Client: The target is an HPr family phosphocarrier protein from Eubacteriales: MYSVEISVNNATGLHARPAAQLVGKAQKFSSKLIIHYNGKQADIKSIISVLAAGIKSGSVVTLEAEGSDEVEAANAIKELIESFTD

The starting antibody Fv, numbered sequentially along each chain, is: VH: QVKLQQSGAEFVKAGASVKLSCKTSGYSITNQIIHWVKQSPGQGLEWIGEIVPYDDKTNYNQKFKGKATLTVDKSSSTAYMHLNSLTSEDSAVYYCTSKRARKESWGQGTTVTVSS VL: DIELTQSPLSLPVSLGDQASISCTSSQSLLNRIGRYSLHWYLQKPGQSPKLLIYTASNRASGVPDRFSGSGSGTDFTLKISRVEAADLGIYFCSQSLNNTVTFGGGTKLEIK

Predicted complex (target, then binder):
């Protein structure tokens, strides 16, 4: 199991377009990928799960990855989320 | 299964430097996290630090900052630890370890003996 | 730094006995996602350490079910229900909270 902290710095947080991009990227990895936010858990391979978590701009979240590609997956997702602009 | 093969024993004079190697096989090194651990005489274990080969990010035990430098050569799947300004207190067995998923592998250890 | 104190330092047993090893932390090992960052290792004579238990209570792959970990907060225990000759060696607890790692001083499990 591998975890990273991720800063959600874009203006809209993980809504709409960013959420769709996140889910699409996450589905390319074999690892289980869970974001922890304000006591909630979001399976980031599920668009409904990501949207339901309501992850807002300015948040810091914890991503847990577990699987054969967990390090690559966690870092790729962190790079993606932190690259989002508006 | 990840396997870790460490370099051979080192016999060096105080004040010298040494570079230890840890060759990984069985999995892509970019899906591993490499830690280094010192085992002193009397069998105490001290964590030196870690390197994430994916992005070369390092995290050191404060005690070993300035003493140890961790690097990775991804093309050879080999992690390295450089120890500088050796003293007799650096005489120990040094392990590399690999963590991935719920698995952890340890190398066989490299003995470093520092003479005055 | 987080200190880990193991007890006892030496634990002589007969084969087939139950063994219990304590690890006490100077501060809570609960991480921000609700898991205890406490792990157990066995180092057999002449060998490198091997992971037995991760996150307080989860057995690593290939570890027999006679090994069990428990505890919370600052107090953790490793139990061996029936000691076998292959279980002899030095047991270490370790913590990984906040991306730093420390080890306990070790407990030597040896034949009485």
């Amino acid at each position: 199991m591998y975890s990273v902290e991720i800063s959600v710095n874009n203006a809209t947080g993980l809504h709409a377009r960013p959420a769709a991009q996140l889910v699409g990227k996450a589905q390319k990895f074999s690892s289980k990928l869970i974001i922890h936010y304000n006591g909630k858990q979001a399976d980031i391979k599920s668009i409904i799960s990501v949207l339901a978590a309501g992850i807002k701009s300015g948040s810091v979240v914890t991503l847990e990855a577990e699987g054969s590609d967990e390090v690559e997956a966690a870092n790729a997702i962190k790079e993606l989320i932190e690259s989002f602009t508006d | 299964q990840v396997k870790l093969q460490q370099s051979g024993a080192e016999f060096v004079k105080a004040g010298a430097s040494v570079k230890l190697s840890c060759k990984t096989s069985g999995y892509s090194i970019t899906n591993q996290i490499i830690h280094w651990v010192k085992q002193s005489p009397g069998q105490g274990l001290e964590w030196i630090g870690e390197i994430v080969p994916y992005d070369d990010k390092t995290n050191y035990n404060q005690k070993f900052k300035g003493k140890a430098t961790l690097t990775v050569d991804k093309s050879s799947s080999t992690a390295y630890m450089h120890l500088n300004s050796l003293t007799s207190e650096d005489s120990a067995v040094y392990y590399c370890t690999s963590k991935r998923a719920r698995k952890e592998s340890w190398g066989q250890g490299t003995t470093v003996t520092v003479s005055s | 730094d987080i200190e880990l104190t193991q007890s006892p330092l030496s634990l002589p047993v007969s084969l087939g006995d139950q063994a219990s090893i304590s690890c006490t932390s100077s501060q809570s090992l609960l991480n921000r996602i609700g898991r205890y960052s406490l792990h157990w290792y066995l180092q057999k004579p002449g060998q490198s350490p091997k992971l037995l238990i991760y996150t307080a209570s989860n057995r690593a792959s290939g570890v027999p079910d006679r090994f069990s970990g428990s505890g919370s907060g600052t107090d953790f225990t490793l139990k061996i229900s029936r000691v076998e000759a292959a279980d002899l060696g030095i047991y270490f607890c370790s913590q990984s909270l906040n991306n730093t790692v420390t080890f306990g001083g070790g407990t030597k499990l040896e034949i009485k």

Consultant: Every structure and effect on binding here is a computed judgement of a modelled interface, not a measurement.

Client: What does heavy A101Y do?

Consultant: Predicted binding is improved, and this variant becomes the template. The alanine in CDR-H3 offers only backbone hydrogen bonds, to target M1 and E70. Tyrosine keeps the one to E70 and lies against target E66, G67, S68 and E70. Covering that stretch with a broad side chain probably outweighs losing the M1 bond and the packing of heavy R102 on target E66.

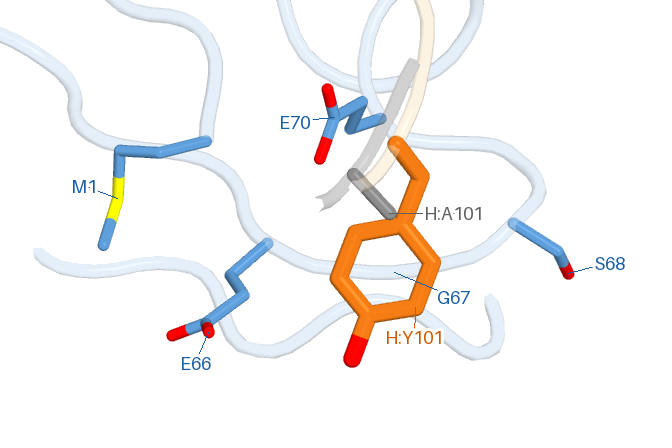
Heavy A101Y near target M1, E66, G67, S68 and E70, with the old side chain gray, the new one orange and target residues blue. Throughout, dashed lines are the polar contacts of just the one model drawn; only those that persist from model to model count as bonds in the text.

Client: And heavy Y54Q, in CDR-H2?

Consultant: It reduces predicted binding, so the template stands. Tyrosine rests on target helix residues E72, N75 and E79 and hydrogen-bonds to E79. Glutamine contacts target V71, E72 and N75, bonding to N75, but gives up E79. A flexible amide seems a poor substitute for a ring that spans the helix.

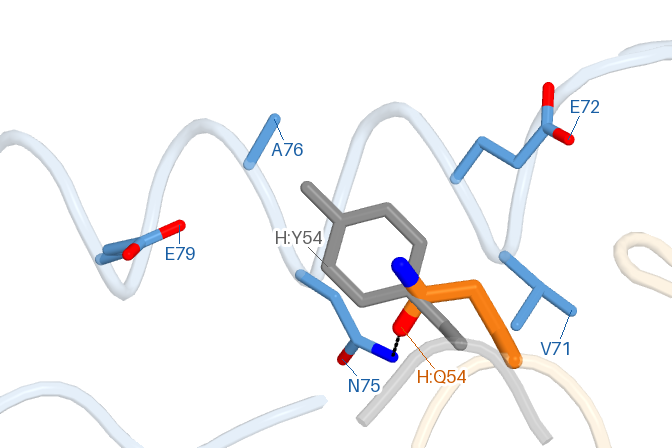
Heavy Y54Q beside target V71, E72, N75, A76 and E79.

Client: What about light I33R with light R35N?

Consultant: Predicted binding is essentially unchanged, and neither is kept. In CDR-L1, the salt bridge to target E64 passes from light position 35 to 33, while the isoleucine's contacts with target H36 and T62 go. Relocating the charge appears to be roughly an even trade.

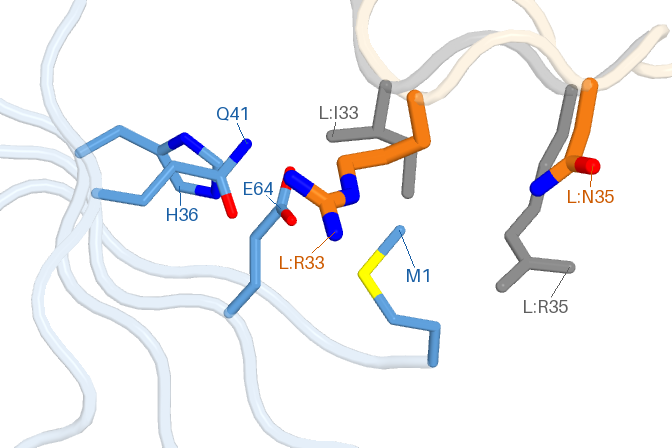
Light I33R and R35N near target M1, H36, Q41 and E64, with the old binder laid onto the new pose.

Client: How do heavy I33L and D55N fare together?

Consultant: They improve predicted binding, and both enter the template. The contacts do not show why: leucine in CDR-H1 sits on target Y2 and V71 as isoleucine does, and heavy residue 55 only grazes target N75 either way. Removing a negative charge near an acidic helix may help, but neither mutation can be credited alone.

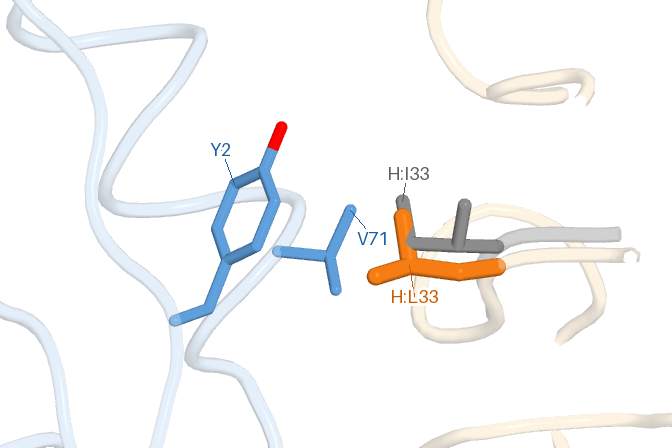
Heavy I33L against target Y2 and V71.

Client: Suppose we combine heavy T30Y and Y101T?

Consultant: Predicted binding is sharply reduced, and the pair is dropped. Heavy T30, in CDR-H1, hydrogen-bonds to target E72 and fits against it, whereas tyrosine hardly makes contact. Threonine at heavy 101 bonds to target M1 and E70 but uncovers G67 and S68. Heavy N31 also loses a bond to target E72, so the damage may be spread across both loops.

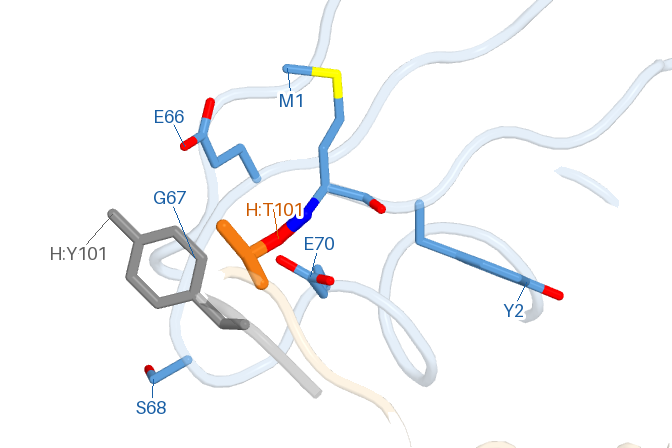
Heavy Y101T among target M1, Y2, E66, G67, S68 and E70.

Client: What happens with heavy S28G?

Consultant: It leaves predicted binding about the same, and the template keeps serine. Glycine cannot make the serine's hydrogen bond to target E72, but that bond looks dispensable, perhaps because heavy T30 and N31 already engage the same glutamate.

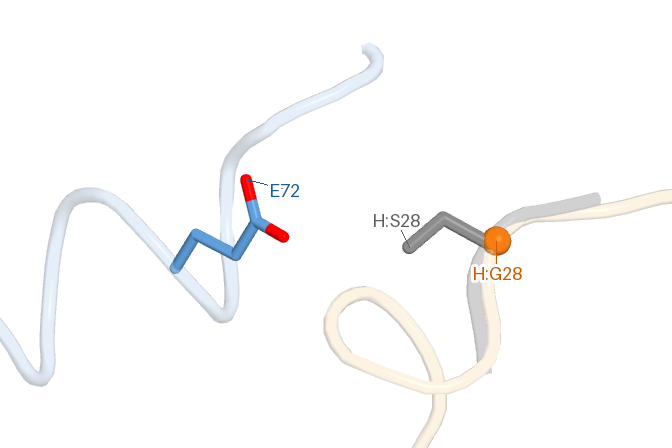
Heavy S28G near target E72.

Client: And heavy Y54R plus Y101D?

Consultant: There is a large reduction in predicted binding, so we keep both tyrosines. Arginine forms a salt bridge with target E79, but leaves E72 and comes close to the positively charged K25. Aspartate trades the ring's packing for a backbone bond to target M1, and brings negative charge to an acidic region. Heavy T30 lets go of target E72 too. One new salt bridge apparently cannot cover these losses.

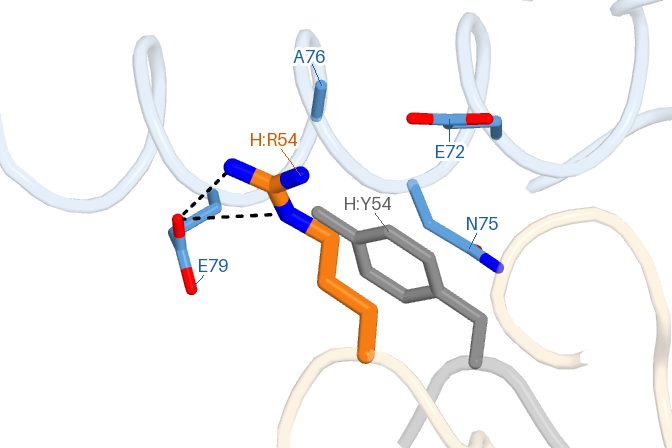
Heavy Y54R beside target E72, N75, A76 and E79.

Client: What does heavy Q32I do?

Consultant: Predicted binding is reduced, and glutamine stays. Either side chain only brushes target V71, so the direct contacts explain little. Heavy Y101 does lose its contact with target S68, hinting that this CDR-H1 position helps hold the tyrosine in place.

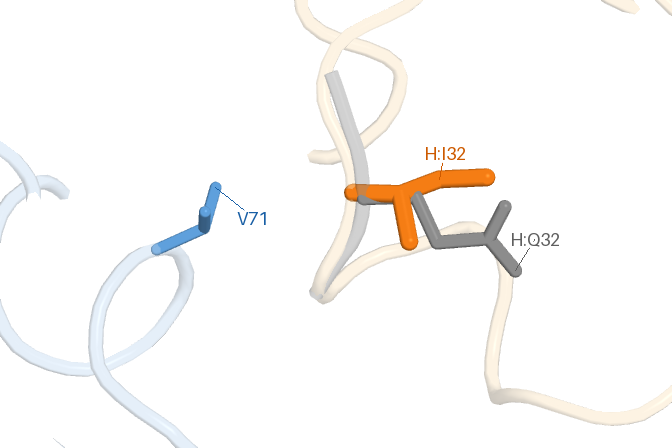
Heavy Q32I next to target V71.

Client: How about light R35V?

Consultant: Predicted binding holds about level, and the template is left as it is. Valine gives up the salt bridge to target E64 and most of the contact with M1, while light I33 moves in against that methionine. The salt bridge therefore seems to add little, or the new packing offsets its loss.

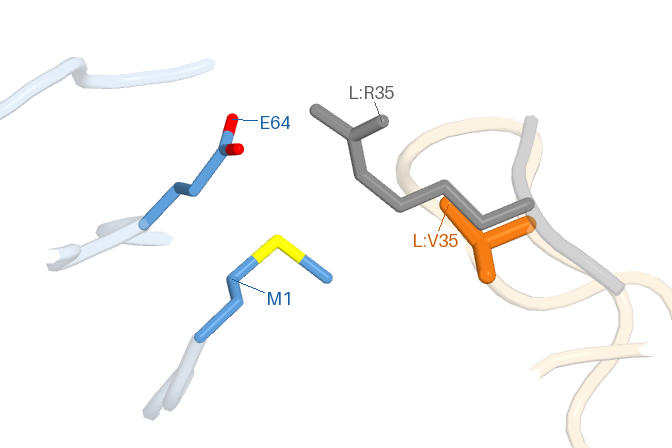
Light R35V near target M1 and E64.

Client: What comes of heavy T30S with Y54F?

Consultant: Together they reduce predicted binding and are set aside. Serine still touches target E72 but no longer hydrogen-bonds to it, despite having a hydroxyl. Phenylalanine still covers target E72, N75 and A76 but has no hydroxyl to offer E79. Either lost bond could be responsible.

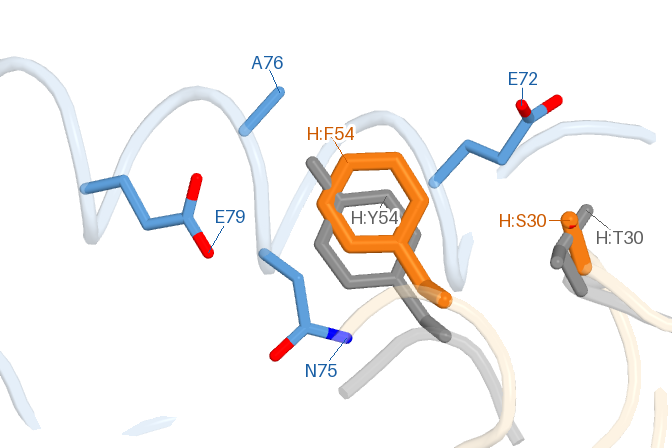
Heavy Y54F and T30S beside target E72, N75, A76 and E79.

Client: And heavy L33W with Y101H?

Consultant: Here predicted binding is reduced, and the template stands. Tryptophan touches target Y2 but misses V71, whereas the smaller leucine reaches both. Histidine hydrogen-bonds to target E66 and to E70, the latter through its backbone, yet stops packing against S68 and E70. Reduced coverage at both positions is a plausible cause.

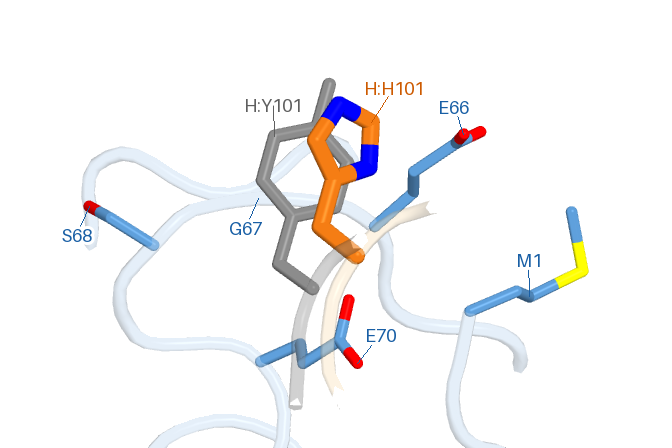
Heavy Y101H among target M1, E66, G67, S68 and E70.

Client: What if heavy Y101A is paired with light R32S?

Consultant: The pair reduces predicted binding, so neither is adopted. Alanine retains only a backbone bond to target E70, and serine in CDR-L1 exchanges a salt bridge with target E5 for a faint touch on T62. The earlier gain from heavy A101Y suggests the missing ring matters, leaving the salt bridge's own worth uncertain.

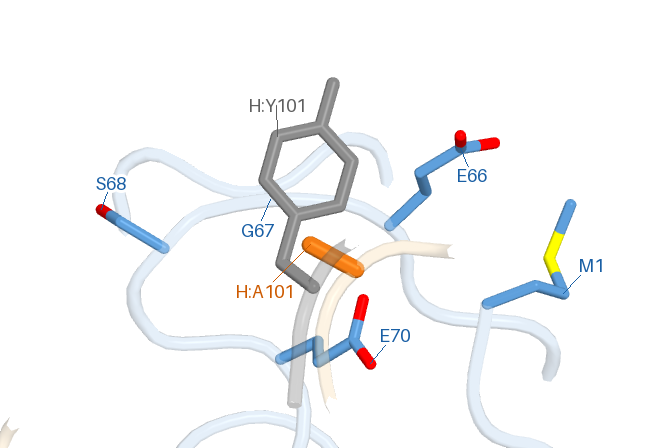
Heavy Y101A near target M1, E66, G67, S68 and E70.

Client: How does the variant with heavy N31Q and K103E come out?

Consultant: Its predicted binding is improved, making it the new template. The contacts do not account for this. Asparagine nestles against target D69 and E72 and hydrogen-bonds to E72, while glutamine merely skims S68, V71 and E72. Heavy 103, in CDR-H3, has no lasting target contact as either residue. An indirect effect on loop shape is possible, from either mutation.

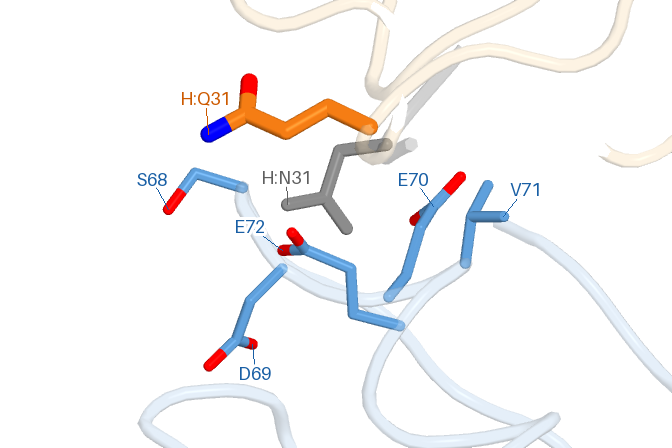
Heavy N31Q beside target S68, D69, E70, V71 and E72.

Client: What about heavy T30K and Y54D?

Consultant: Predicted binding is greatly reduced, and both are discarded. Lysine might seem to suit target E72, but it scarcely touches it, and the threonine's hydrogen bond is gone. Aspartate bonds to target N75 but abandons A76 and puts a negative charge near E72. Repulsion probably adds to the cost of the lost contacts.

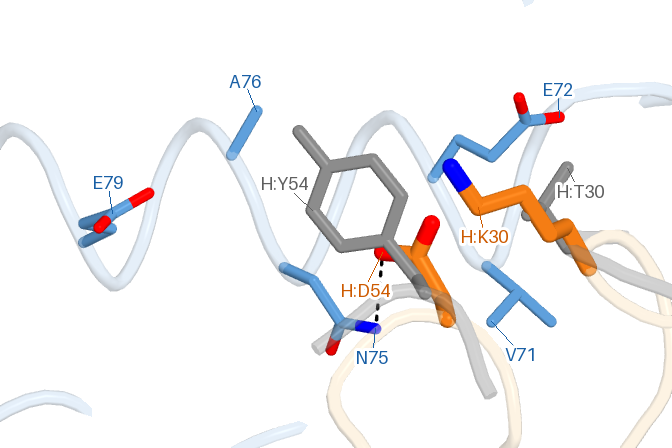
Heavy Y54D and T30K near target V71, E72, N75, A76 and E79.

Client: And histidines in CDR-H3, heavy R100H and Y101H?

Consultant: They reduce predicted binding, so the template stays. Heavy H100 hydrogen-bonds to the backbone of target S68, which arginine only grazes. Heavy H101 bonds to target M1 and E66, and heavy R102 gains a salt bridge to E66. However, the tyrosine's packing on target S68 and E70 disappears, and the added polar contacts do not seem to repay it.

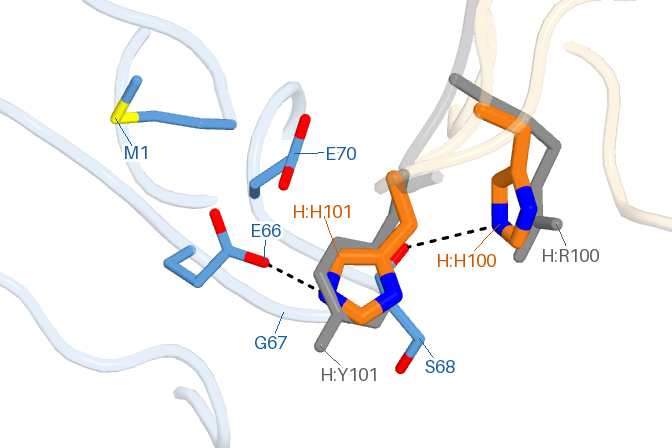
Heavy Y101H and R100H among target M1, E66, G67, S68 and E70.

Client: What does heavy Y101A do alongside light R35Y?

Consultant: Predicted binding is reduced, and we carry neither forward. Alanine makes only glancing contact with target M1, G67 and E70. The light-chain tyrosine keeps contact with target M1 but loses the E64 salt bridge, while heavy R102 forms one with target E66. Since light R35V is tolerated, the missing heavy-chain ring is the likelier cause.

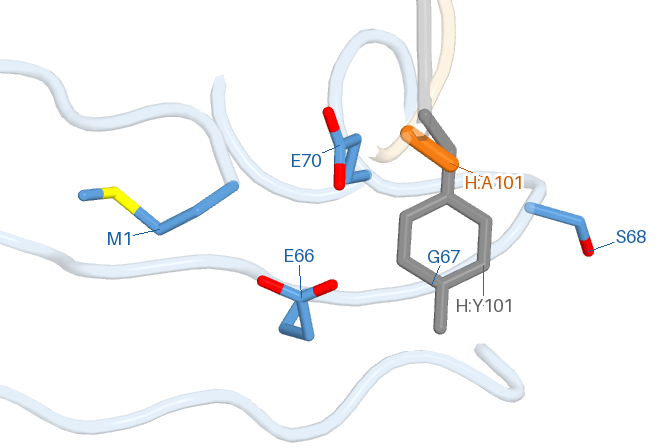
Heavy Y101A beside target M1, E66, G67, S68 and E70.

Client: Suppose we restore two starting residues, with heavy Q31N and N55D?

Consultant: That reduces predicted binding, so heavy Q31 and N55 remain. Asparagine at heavy 31 bonds to the backbone of target S68, V71 and E72, and neighbouring residues add further hydrogen bonds. Aspartate loses the bond from heavy N55 to target E79, which heavy Y54 takes over. An acid near that glutamate may be unfavorable, though the two effects cannot be separated.

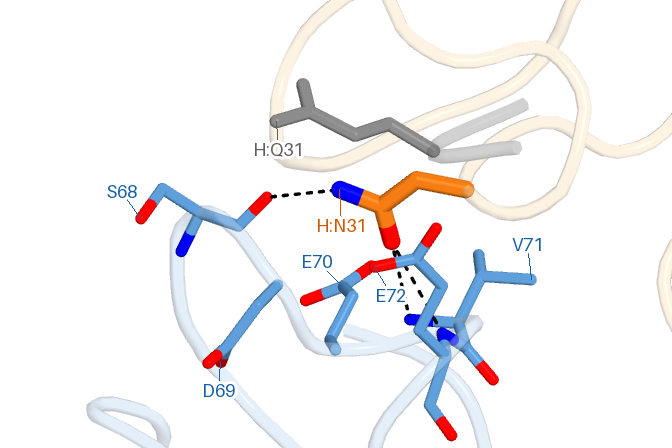
Heavy Q31N next to target S68, D69, E70, V71 and E72.

Client: And heavy T30F with Y101F?

Consultant: Predicted binding is reduced by a wide margin, and the template is retained. Phenylalanine at heavy 101 covers the same target residues as tyrosine, while at heavy 30 it touches target E72 without the hydrogen bond. That points toward heavy 30, but a role for the tyrosine's hydroxyl cannot be excluded.

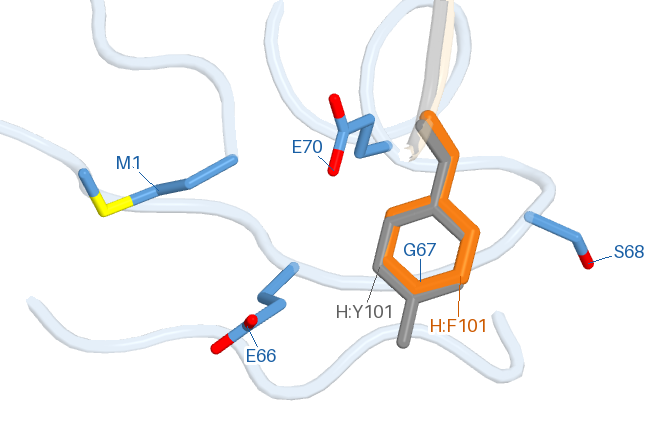
Heavy Y101F against target M1, E66, G67, S68 and E70.

Client: Which design is best overall, and what does this target want?

Consultant: The best carries heavy N31Q, I33L, D55N, A101Y and K103E. Its modelled interface is confident, and predicted binding is greatly improved over the start.

Its sequence is: VH: QVKLQQSGAEFVKAGASVKLSCKTSGYSITQQLIHWVKQSPGQGLEWIGEIVPYNDKTNYNQKFKGKATLTVDKSSSTAYMHLNSLTSEDSAVYYCTSKRYREESWGQGTTVTVSS VL: DIELTQSPLSLPVSLGDQASISCTSSQSLLNRIGRYSLHWYLQKPGQSPKLLIYTASNRASGVPDRFSGSGSGTDFTLKISRVEAADLGIYFCSQSLNNTVTFGGGTKLEIK

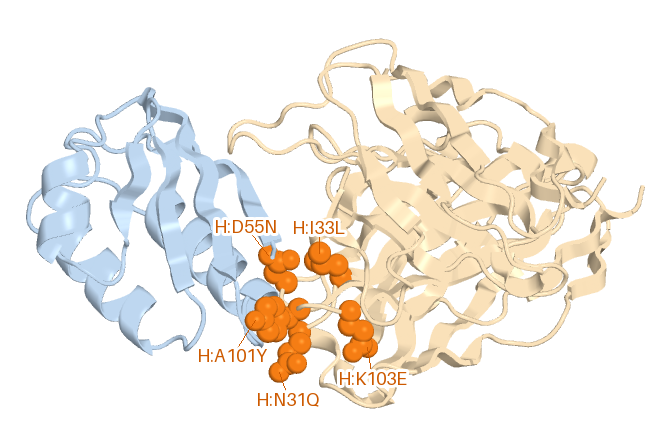
The whole final complex, with the target pale blue, the binder pale orange and side chains that differ from the start as orange spheres.

Consultant: The predictions favor tyrosine at heavy 101, covering target E66, G67, S68 and E70, and tyrosine at heavy 54, lying along target E72, N75 and A76. They also favor a small threonine at heavy 30 bonding to target E72, leucine at heavy 33 against target Y2 and V71, and a neutral asparagine at heavy 55 facing target E79, although these are only ever changed in pairs. Heavy Q32 is worth keeping, and heavy Q31 with E103 is preferred for reasons the contacts leave open.

On the light chain, R32 pairs with target E5, I33 rests on target H36, T62 and E64, and R35 pairs with target E64. Light R35 appears replaceable, as does heavy S28.

The predictions argue against bulky residues at heavy 30, acids at heavy 54, 55 or 101, and giving up either tyrosine's broad packing for extra hydrogen bonds or salt bridges.